The target is a heavy-metal-associated domain-containing protein from a Rhodocyclaceae bacterium.

Target sequence: MNTARFRVAATILSLAQLFAAPGAAIAEAPAPATVVRHTLHVEGMVGDSCPVLITAALRHVDGIHHVEASYATRSATVEYDPGRIGLQRIRRTILRQAGFETTVAQ

Starting antibody Fv, numbered sequentially along each chain: VH: DVKLVESGGGLVKLGGSLKLSCAASGFTIYYSTMSWVRQTPEKRLELVATIYAESNATYHPDTMKGRFTISRDNAKNTLYLQMSSLKSEDTALYYCARSDEESPQYFVYWGQGTTLTVSS VL: DVVMTQTPLSLPVSLGDPASISCRSSQSLLNSNGDNLLHWYLQKPGQSPKLLIYKASNRASGVPDKFSGSGSGTDFTLKISRVEAEDQGVYFCSQGGHYPITFGGGTKLEIK

The predicted pose of the binder on its target:
Amino acid sequence: MNTARFRVAATILSLAQLFAAPGAAIAEAPAPATVVRHTLHVEGMVGDSCPVLITAALRHVDGIHHVEASYATRSATVEYDPGRIGLQRIRRTILRQAGFETTVAQ
Amino acid sequence: DVKLVESGGGLVKLGGSLKLSCAASGFTIYYSTMSWVRQTPEKRLELVATIYAESNATYHPDTMKGRFTISRDNAKNTLYLQMSSLKSEDTALYYCARSDEESPQYFVYWGQGTTLTVSS
Amino acid sequence: DVVMTQTPLSLPVSLGDPASISCRSSQSLLNSNGDNLLHWYLQKPGQSPKLLIYKASNRASGVPDKFSGSGSGTDFTLKISRVEAEDQGVYFCSQGGHYPITFGGGTKLEIK
Repeated sequence: MNTARFRVAATILSLAQLFAAPGAAIAEAPAPATVVRHTLHVEGMVGDSCPVLITAALRHVDGIHHVEASYATRSATVEYDPGRIGLQRIRRTILRQAGFETTVAQ
Repeated sequence: DVKLVESGGGLVKLGGSLKLSCAASGFTIYYSTMSWVRQTPEKRLELVATIYAESNATYHPDTMKGRFTISRDNAKNTLYLQMSSLKSEDTALYYCARSDEESPQYFVYWGQGTTLTVSS
Repeated sequence: DVVMTQTPLSLPVSLGDPASISCRSSQSLLNSNGDNLLHWYLQKPGQSPKLLIYKASNRASGVPDKFSGSGSGTDFTLKISRVEAEDQGVYFCSQGGHYPITFGGGTKLEIK
């Protein structure tokens, strides 16, 4: 979902995310998004289809902006809104929905 | 036993500066989303700033931006609030609060608070 | 900012009677996971706020089952089935669905 919702340039650089509501006057510009990125080591990956299970598990989870998973590196990189979801919840979702235990690479 | 103990409050002149501290014990502060929440003399609660778990990402509401800065010292397990350009409406009881591990949208632990009074 | 409106502002109640507090938000608090990001806190006299209910209807650890939360979207209710002296204090609702987190103005519950 695009619709050019959130861009800010100027003083302090922040990633803007999100939205304009059609039809109503918008009292203020949407706030810039806060984004946190983590790479997780993923245990138990056995083939090229395993990354798809991870991305599917996190698709449509509130606060997840981007997921990249790789069999070559046995890892998943997640970008998320830390005010909407915590890393512990992301890791539990991967375990519960995709079946993989994870550890934080950094 | 999770404990949060705020300190550093006091009487400050208009336009002055003050740094609040919150000593945390019973958990490692880096792994928790931590916030400052203030209670005005009218008893209204307002978010002042948040620093997010496992990151250096912070959030300050627009009314606080440029004047207040949240930070932490992981080695001392301590949260800070640097305040500057203080106004009379900043007079309040300032709480240190810890969010839930999975859902950072609500506060599970609160300290006792430290009082800031801004005088003219 | 999302405005949280609590009613009533003052709630005198007889010992043992039920009590009900309303909280309305200016925007929906329902997220894409189906959670209502509305929370309730109790601040007893001389104490810090304490979490009572999270995500509209879940009791926090150690909270008696006489407290129940309900509602969805923009309209939420906290109910106390039988009020006791230790339930006196100010009840705050809070929303976590939108930046910044905001609080209602509080409802002071007193035994009359």

All structures and all gains or losses in binding described here were predicted by computation, and none was checked by experiment.

## Trial 1: heavy Glu54 to leucine

With leucine in place of heavy Glu54, in CDR-H2, the modelled interaction stayed about the same. The glutamate had made a backbone hydrogen bond to His38, on a strand of the target. Leucine preserved that bond and added a nonpolar contact with target Leu87, which was apparently too little to matter. The starting design remained the best so far.

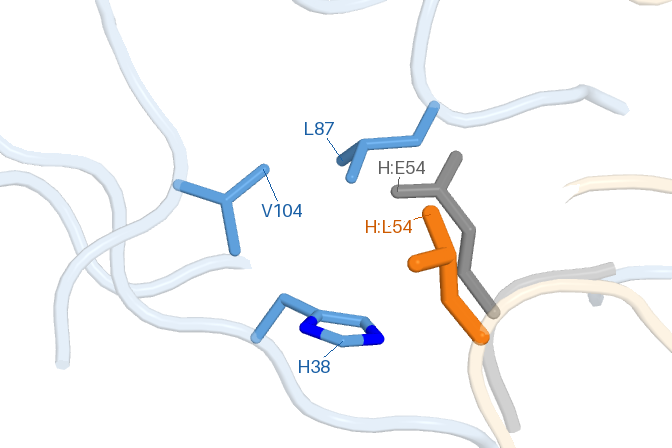
Leucine in place of heavy Glu54 near target His38, Leu87 and Val104, with the old side chain in gray, the new one in orange and target residues in blue. Only one of the repeated predictions is pictured each time, with dashes for its possible hydrogen bonds; the description keeps to bonds found in a majority of the models.

## Trial 2: heavy Glu54 to tyrosine

Tyrosine in place of heavy Glu54 made the modelled interaction stronger. The backbone bond to target His38 persisted, while the tyrosine lay against His38, Leu87 and Val104 and hydrogen-bonded to Gln88. A broad ring with a polar tip plausibly suits this partly nonpolar patch. Elsewhere, heavy Glu101 came against target Gln88, and light Ser32 took over from light Asn31 in hydrogen bonding to target Asp62. This became the best design so far.

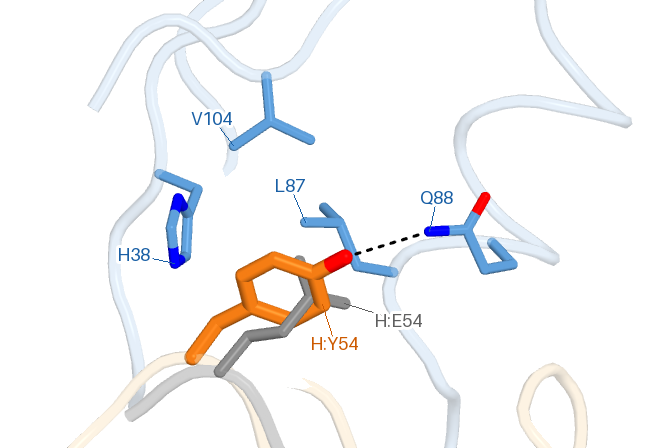
Tyrosine in place of heavy Glu54, with target His38, Leu87, Gln88 and Val104.

## Trial 3: heavy Tyr54 to alanine

The modelled interaction weakened with alanine in place of heavy Tyr54. Only the backbone bond to target His38 survived, since a methyl group could neither cover the patch nor reach target Gln88. This suggested that the tyrosine side chain had been contributing, and it was retained.

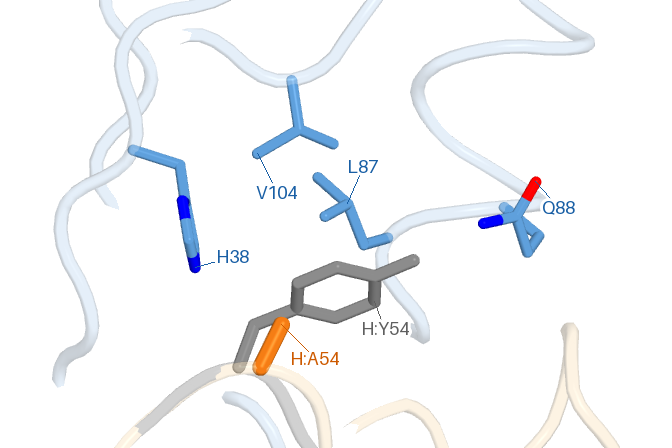
Alanine in place of heavy Tyr54, with target His38, Leu87, Gln88 and Val104.

## Trial 4: heavy Tyr54 to aspartate

Aspartate in place of heavy Tyr54 left the modelled interaction roughly unchanged. It held the backbone bond to target His38 and touched Leu87, but gave up the tyrosine's other contacts. The hydrogen bond to target Asp62 passed back from light Ser32 to light Asn31.

The contacts did not explain why aspartate matched tyrosine when leucine, with the same partners, had only matched glutamate. An aromatic ring was evidently not the only option here, though Tyr54 stayed.

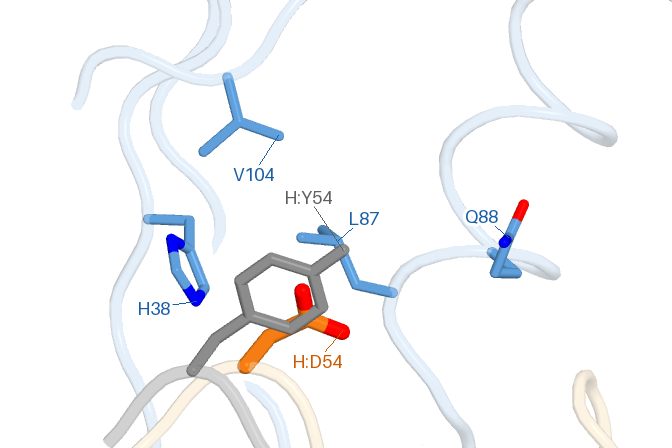
Aspartate in place of heavy Tyr54, with target His38, Leu87, Gln88 and Val104.

## Trial 5: light Gly97 to serine

Serine in place of light Gly97, in CDR-L3, made no real difference to the modelled interaction. In the best design so far, the glycine only grazed target Arg84, whereas serine formed a backbone hydrogen bond to it. Glycine had made that same bond in the starting design, so it did not require a new side chain. The swap was not kept.

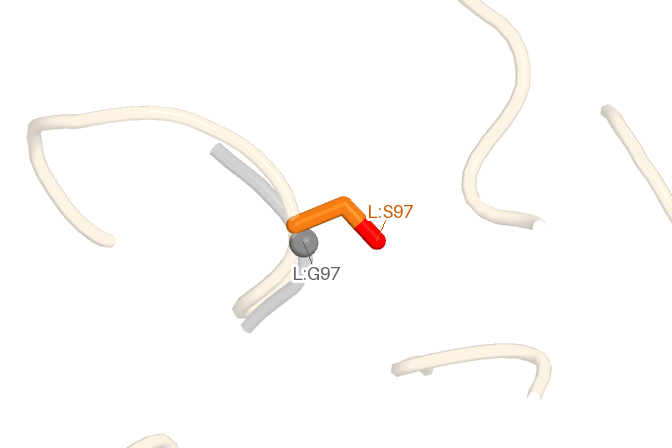
Serine in place of light Gly97, with no target residue near enough to be drawn.

## Trial 6: heavy Glu102 to aspartate

Aspartate in place of heavy Glu102, in CDR-H3, gave a weaker modelled interaction. The glutamate had made a backbone-to-backbone hydrogen bond with target Gly86, rested against the helix residues Gln88, Arg89 and Arg92, and formed a salt bridge with Arg92.

Aspartate kept the backbone bond, the salt bridge and the Arg89 contact, but no longer packed against Gln88 or Arg92. Light Asn31 regained its bond to target Asp62. Because the charge was unchanged, the loss probably came from shortening the side chain by one methylene. Glu102 was retained.

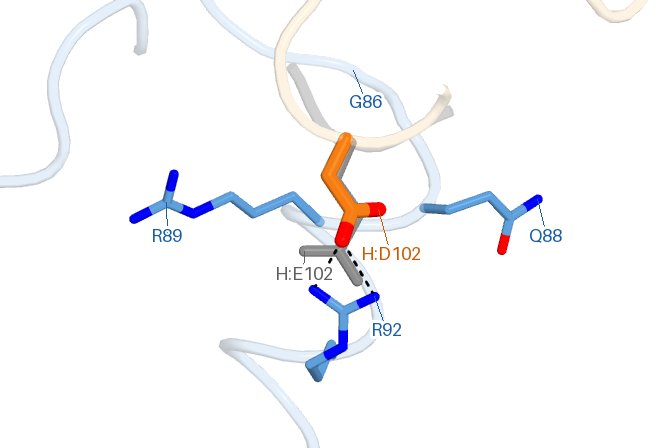
Aspartate in place of heavy Glu102, with target Gly86, Gln88, Arg89 and Arg92.

## Trial 7: heavy Pro104 to asparagine

The modelled interaction became much weaker with asparagine in place of heavy Pro104, also in CDR-H3. Proline had nestled against the target loop at Gly83, Arg84 and Ile85. Asparagine exchanged all of this for a hydrogen bond to the backbone of target Pro82.

The effects spread. Heavy Tyr52 lost contact with target Gly83, and heavy Glu102 lost its packing against target Gln88 and Arg92. A new salt bridge from Glu102 to target Arg89 and a bond from heavy Gln105 to the target Gly83 backbone did not compensate. Proline likely provided both a close fit and a backbone constraint that positioned its neighbors, and it was kept.

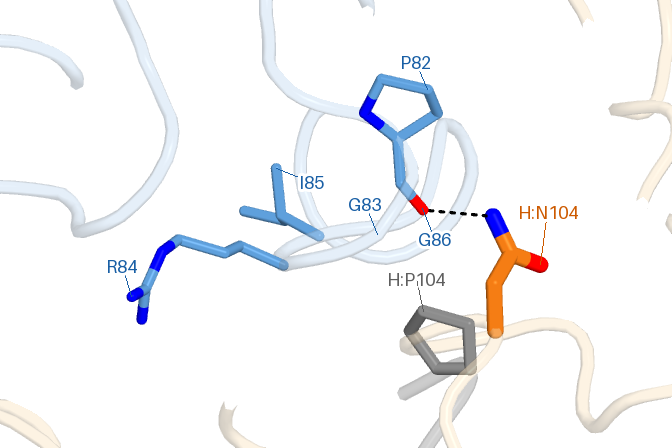
Asparagine in place of heavy Pro104, with target residues Pro82 through Gly86.

## Trial 8: heavy Tyr52 to glutamine

Glutamine in place of heavy Tyr52, in CDR-H2, sharply weakened the modelled interaction. The tyrosine had lain against target Thr34, Pro82 and Gly83, and aromatic rings often pack well on proline and on the exposed backbone of glycine. The glutamine variant could not be placed reliably on the target, so its contacts were uncertain. A flexible amide may have been a poor substitute for that flat surface. Tyr52 stayed.

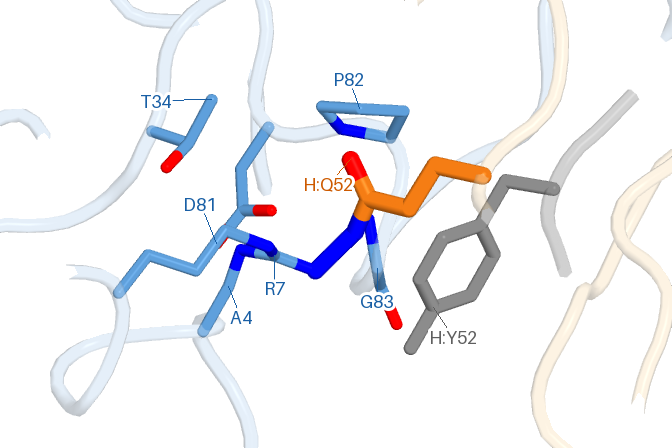
Glutamine in place of heavy Tyr52, with target residues including Thr34, Asp81, Pro82 and Gly83.

## Trial 9: heavy Pro104 to tyrosine

With tyrosine in place of heavy Pro104, the modelled interaction was far weaker. The new residue left the proline's site on target Gly83, Arg84 and Ile85 to pack against and hydrogen-bond with Arg89, and the antibody shifted on the target.

Heavy Ser103 picked up target Ile85 and hydrogen bonds to the backbones of Pro82 and Gly86. However, heavy Glu102 lost its own Gly86 bond, heavy Glu101 left target Gln88, and heavy Tyr52 left target Gly83. Both an amide and a large ring had now disturbed the surrounding interface, supporting the inference that proline's shape mattered. Pro104 was retained.

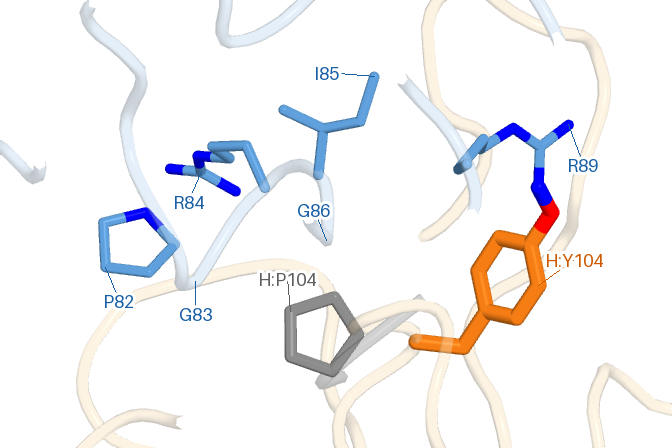
Tyrosine in place of heavy Pro104, with target Pro82 through Gly86 and Arg89.

## Trial 10: light Asn33 to leucine

Leucine in place of light Asn33, in CDR-L1, produced a modelled interaction of similar strength. Asparagine had touched target Asp62 and hydrogen-bonded to its backbone. Leucine lacked that bond but lay against both Val61 and Asp62 of the target, while light Ser32 lost its bond to Asp62. The added nonpolar contact may have offset the lost polar ones. The swap was not carried forward.

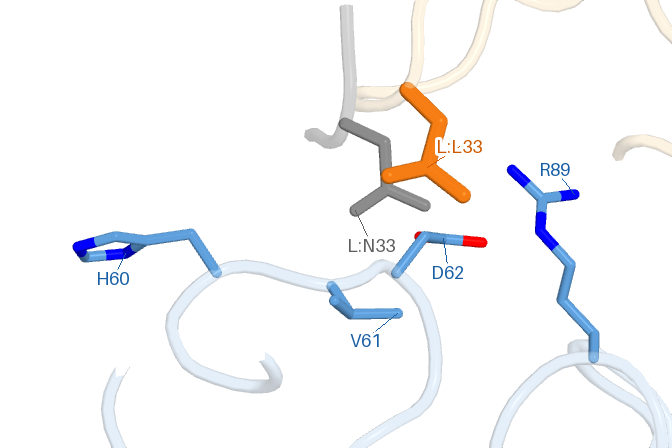
Leucine in place of light Asn33, with target His60, Val61, Asp62 and Arg89.

## Trial 11: light Tyr99 to arginine

The modelled interaction grew stronger with arginine in place of light Tyr99, in CDR-L3. Tyrosine had packed against target Asp81 and Gly83, hydrogen bonding to the former and to the backbone of the latter. Arginine replaced these contacts with a salt bridge to Asp81. Pairing that carboxylate with a positive charge was apparently worth more than the tyrosine's wider contact. Arg99 joined heavy Tyr54 in the best design so far.

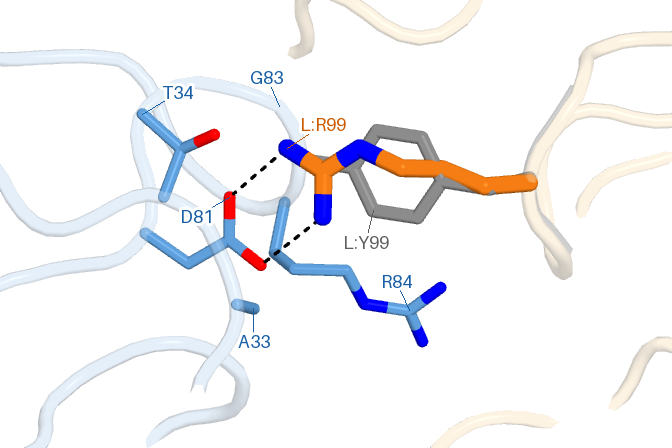
Arginine in place of light Tyr99, with target residues including Asp81, Gly83 and Arg84.

## Trial 12: light Asn31 to serine

Serine in place of light Asn31, in CDR-L1, had little effect on the modelled interaction. Asparagine had rested against target Asp62, while the smaller serine only brushed Asp62 and Arg84. The asparagine's contact therefore seemed to contribute little, but with nothing gained it was left in place.

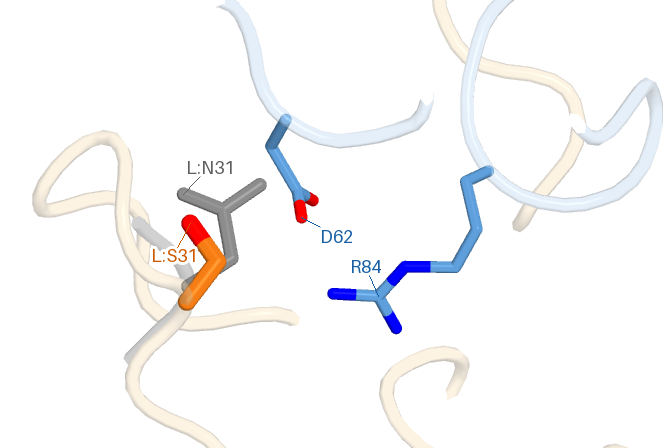
Serine in place of light Asn31, with target Asp62 and Arg84.

## Trial 13: light Ser32 to threonine

The modelled interaction held steady with threonine in place of light Ser32. Both residues carry a hydroxyl, and both hydrogen-bonded to target Asp62. Threonine's extra methyl group found no new partner, and Ser32 stayed.

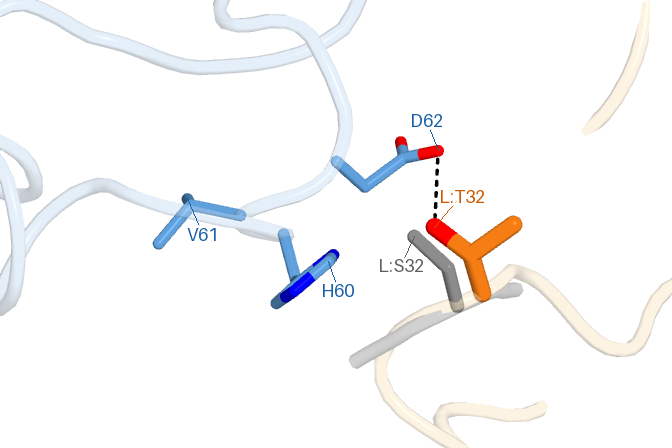
Threonine in place of light Ser32, with target His60, Val61 and Asp62.

## Trial 14: light Asn33 to aspartate

Aspartate in place of light Asn33 strengthened the modelled interaction. Nearly the same shape as asparagine, it kept both the packing against target Asp62 and the hydrogen bond to that residue's backbone. Its charge added a salt bridge to target Arg89, which neither asparagine nor leucine could make. It also brought a negative charge close to that of Asp62, but the salt bridge appeared to outweigh the repulsion. Asp33 was carried forward in the best design so far.

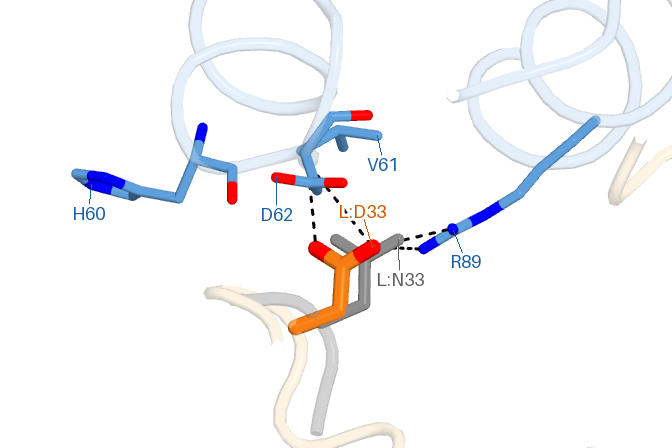
Aspartate in place of light Asn33, with target His60, Val61, Asp62 and Arg89.

## Trial 15: heavy Thr33 to valine

With valine in place of heavy Thr33, in CDR-H1, the modelled interaction got weaker. Both residues made only glancing contact with target Pro82, so the local contacts did not account for the result. Farther away, heavy Glu101 lost contact with target Gln88 and light Ser32 lost its bond to target Asp62. The threonine hydroxyl may have helped to support the antibody's loops, though this was not established. Thr33 was kept.

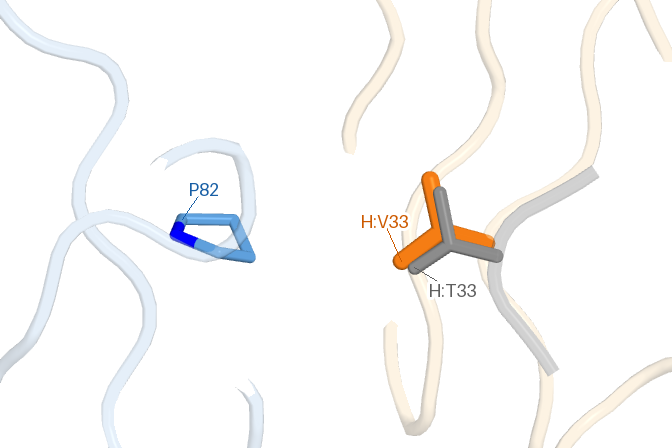
Valine in place of heavy Thr33, with target Pro82.

## Trial 16: heavy Ala57 to glutamine

Glutamine in place of heavy Ala57, in CDR-H2, left the modelled interaction about as strong as before. Alanine had scarcely reached target Thr34 and Val36. Glutamine lay against Thr34 and hydrogen-bonded to the backbone of target Val35. The cost of immobilizing a flexible polar side chain and removing its water may have cancelled those gains. The swap was not adopted.

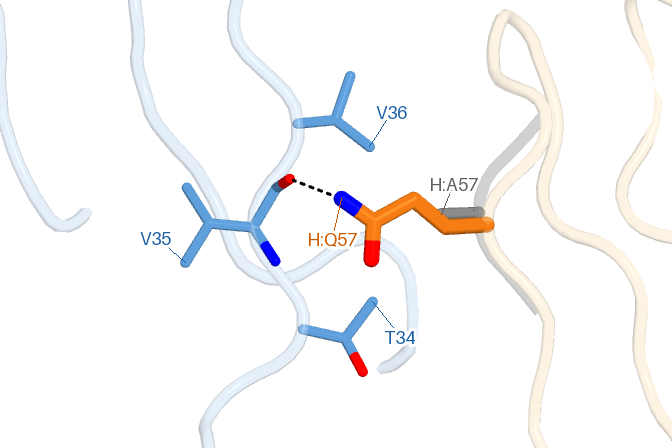
Glutamine in place of heavy Ala57, with target Thr34, Val35 and Val36.

## Trial 17: heavy Glu102 to serine

Serine in place of heavy Glu102 weakened the modelled interaction. The backbone bond to target Gly86 and the contact with Arg89 remained, but the Arg92 salt bridge became a hydrogen bond, and the packing against Gln88 and Arg92 disappeared. Heavy Tyr54 also lost its bond to target Gln88. Serine and aspartate had both given up the same packing, pointing to glutamate's length as an important feature. Glu102 stayed.

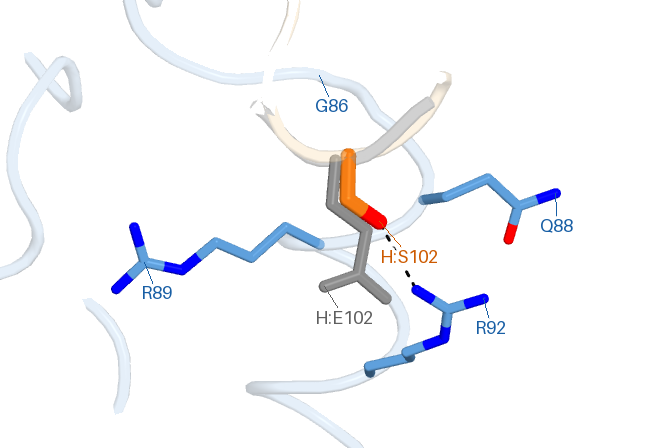
Serine in place of heavy Glu102, with target Gly86, Gln88, Arg89 and Arg92.

## The final design

The best design overall came from trial 14 and carried three swaps: tyrosine in place of heavy Glu54, arginine in place of light Tyr99 and aspartate in place of light Asn33. Its modelled interaction was much stronger than that of the starting design, and its interface was predicted with confidence.

Final sequence: VH: DVKLVESGGGLVKLGGSLKLSCAASGFTIYYSTMSWVRQTPEKRLELVATIYAYSNATYHPDTMKGRFTISRDNAKNTLYLQMSSLKSEDTALYYCARSDEESPQYFVYWGQGTTLTVSS VL: DVVMTQTPLSLPVSLGDPASISCRSSQSLLNSDGDNLLHWYLQKPGQSPKLLIYKASNRASGVPDKFSGSGSGTDFTLKISRVEAEDQGVYFCSQGGHRPITFGGGTKLEIK

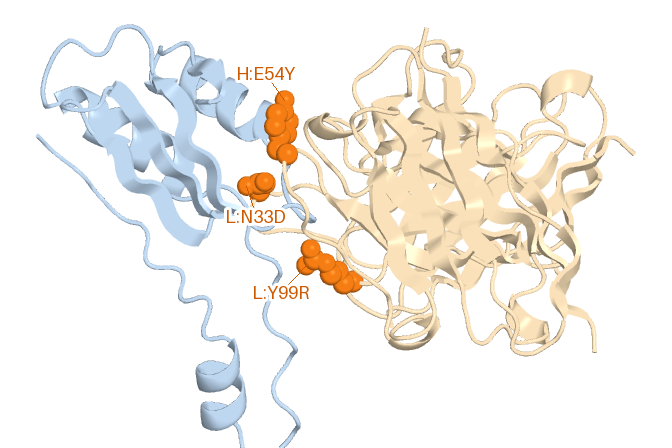
The whole final complex, with the target in pale blue, the antibody in pale orange and the side chains that differ from the start as orange spheres.

## What the target wants from a binder

The predictions favored a close fit around the target loop from Pro82 to Gly86, provided by an aromatic ring at heavy 52 and proline at heavy 104. Replacing either caused the largest predicted losses. At heavy 102 they favored glutamate, long enough to lie along the target helix while pairing with Arg92. Tyrosine suited heavy 54, covering target His38, Leu87 and Val104, although aspartate did about as well.

On the light chain, the predictions favored complementary charges: arginine at 99 for target Asp81 and aspartate at 33 for target Arg89. Conservative swaps at light 31, 32 and 97, and glutamine at heavy 57, were tolerated without benefit.

The predictions argued against shortening heavy Glu102, trimming heavy Tyr54 to alanine, putting valine in place of heavy Thr33, and above all trading the close packing of heavy Tyr52 or Pro104 for polar contacts.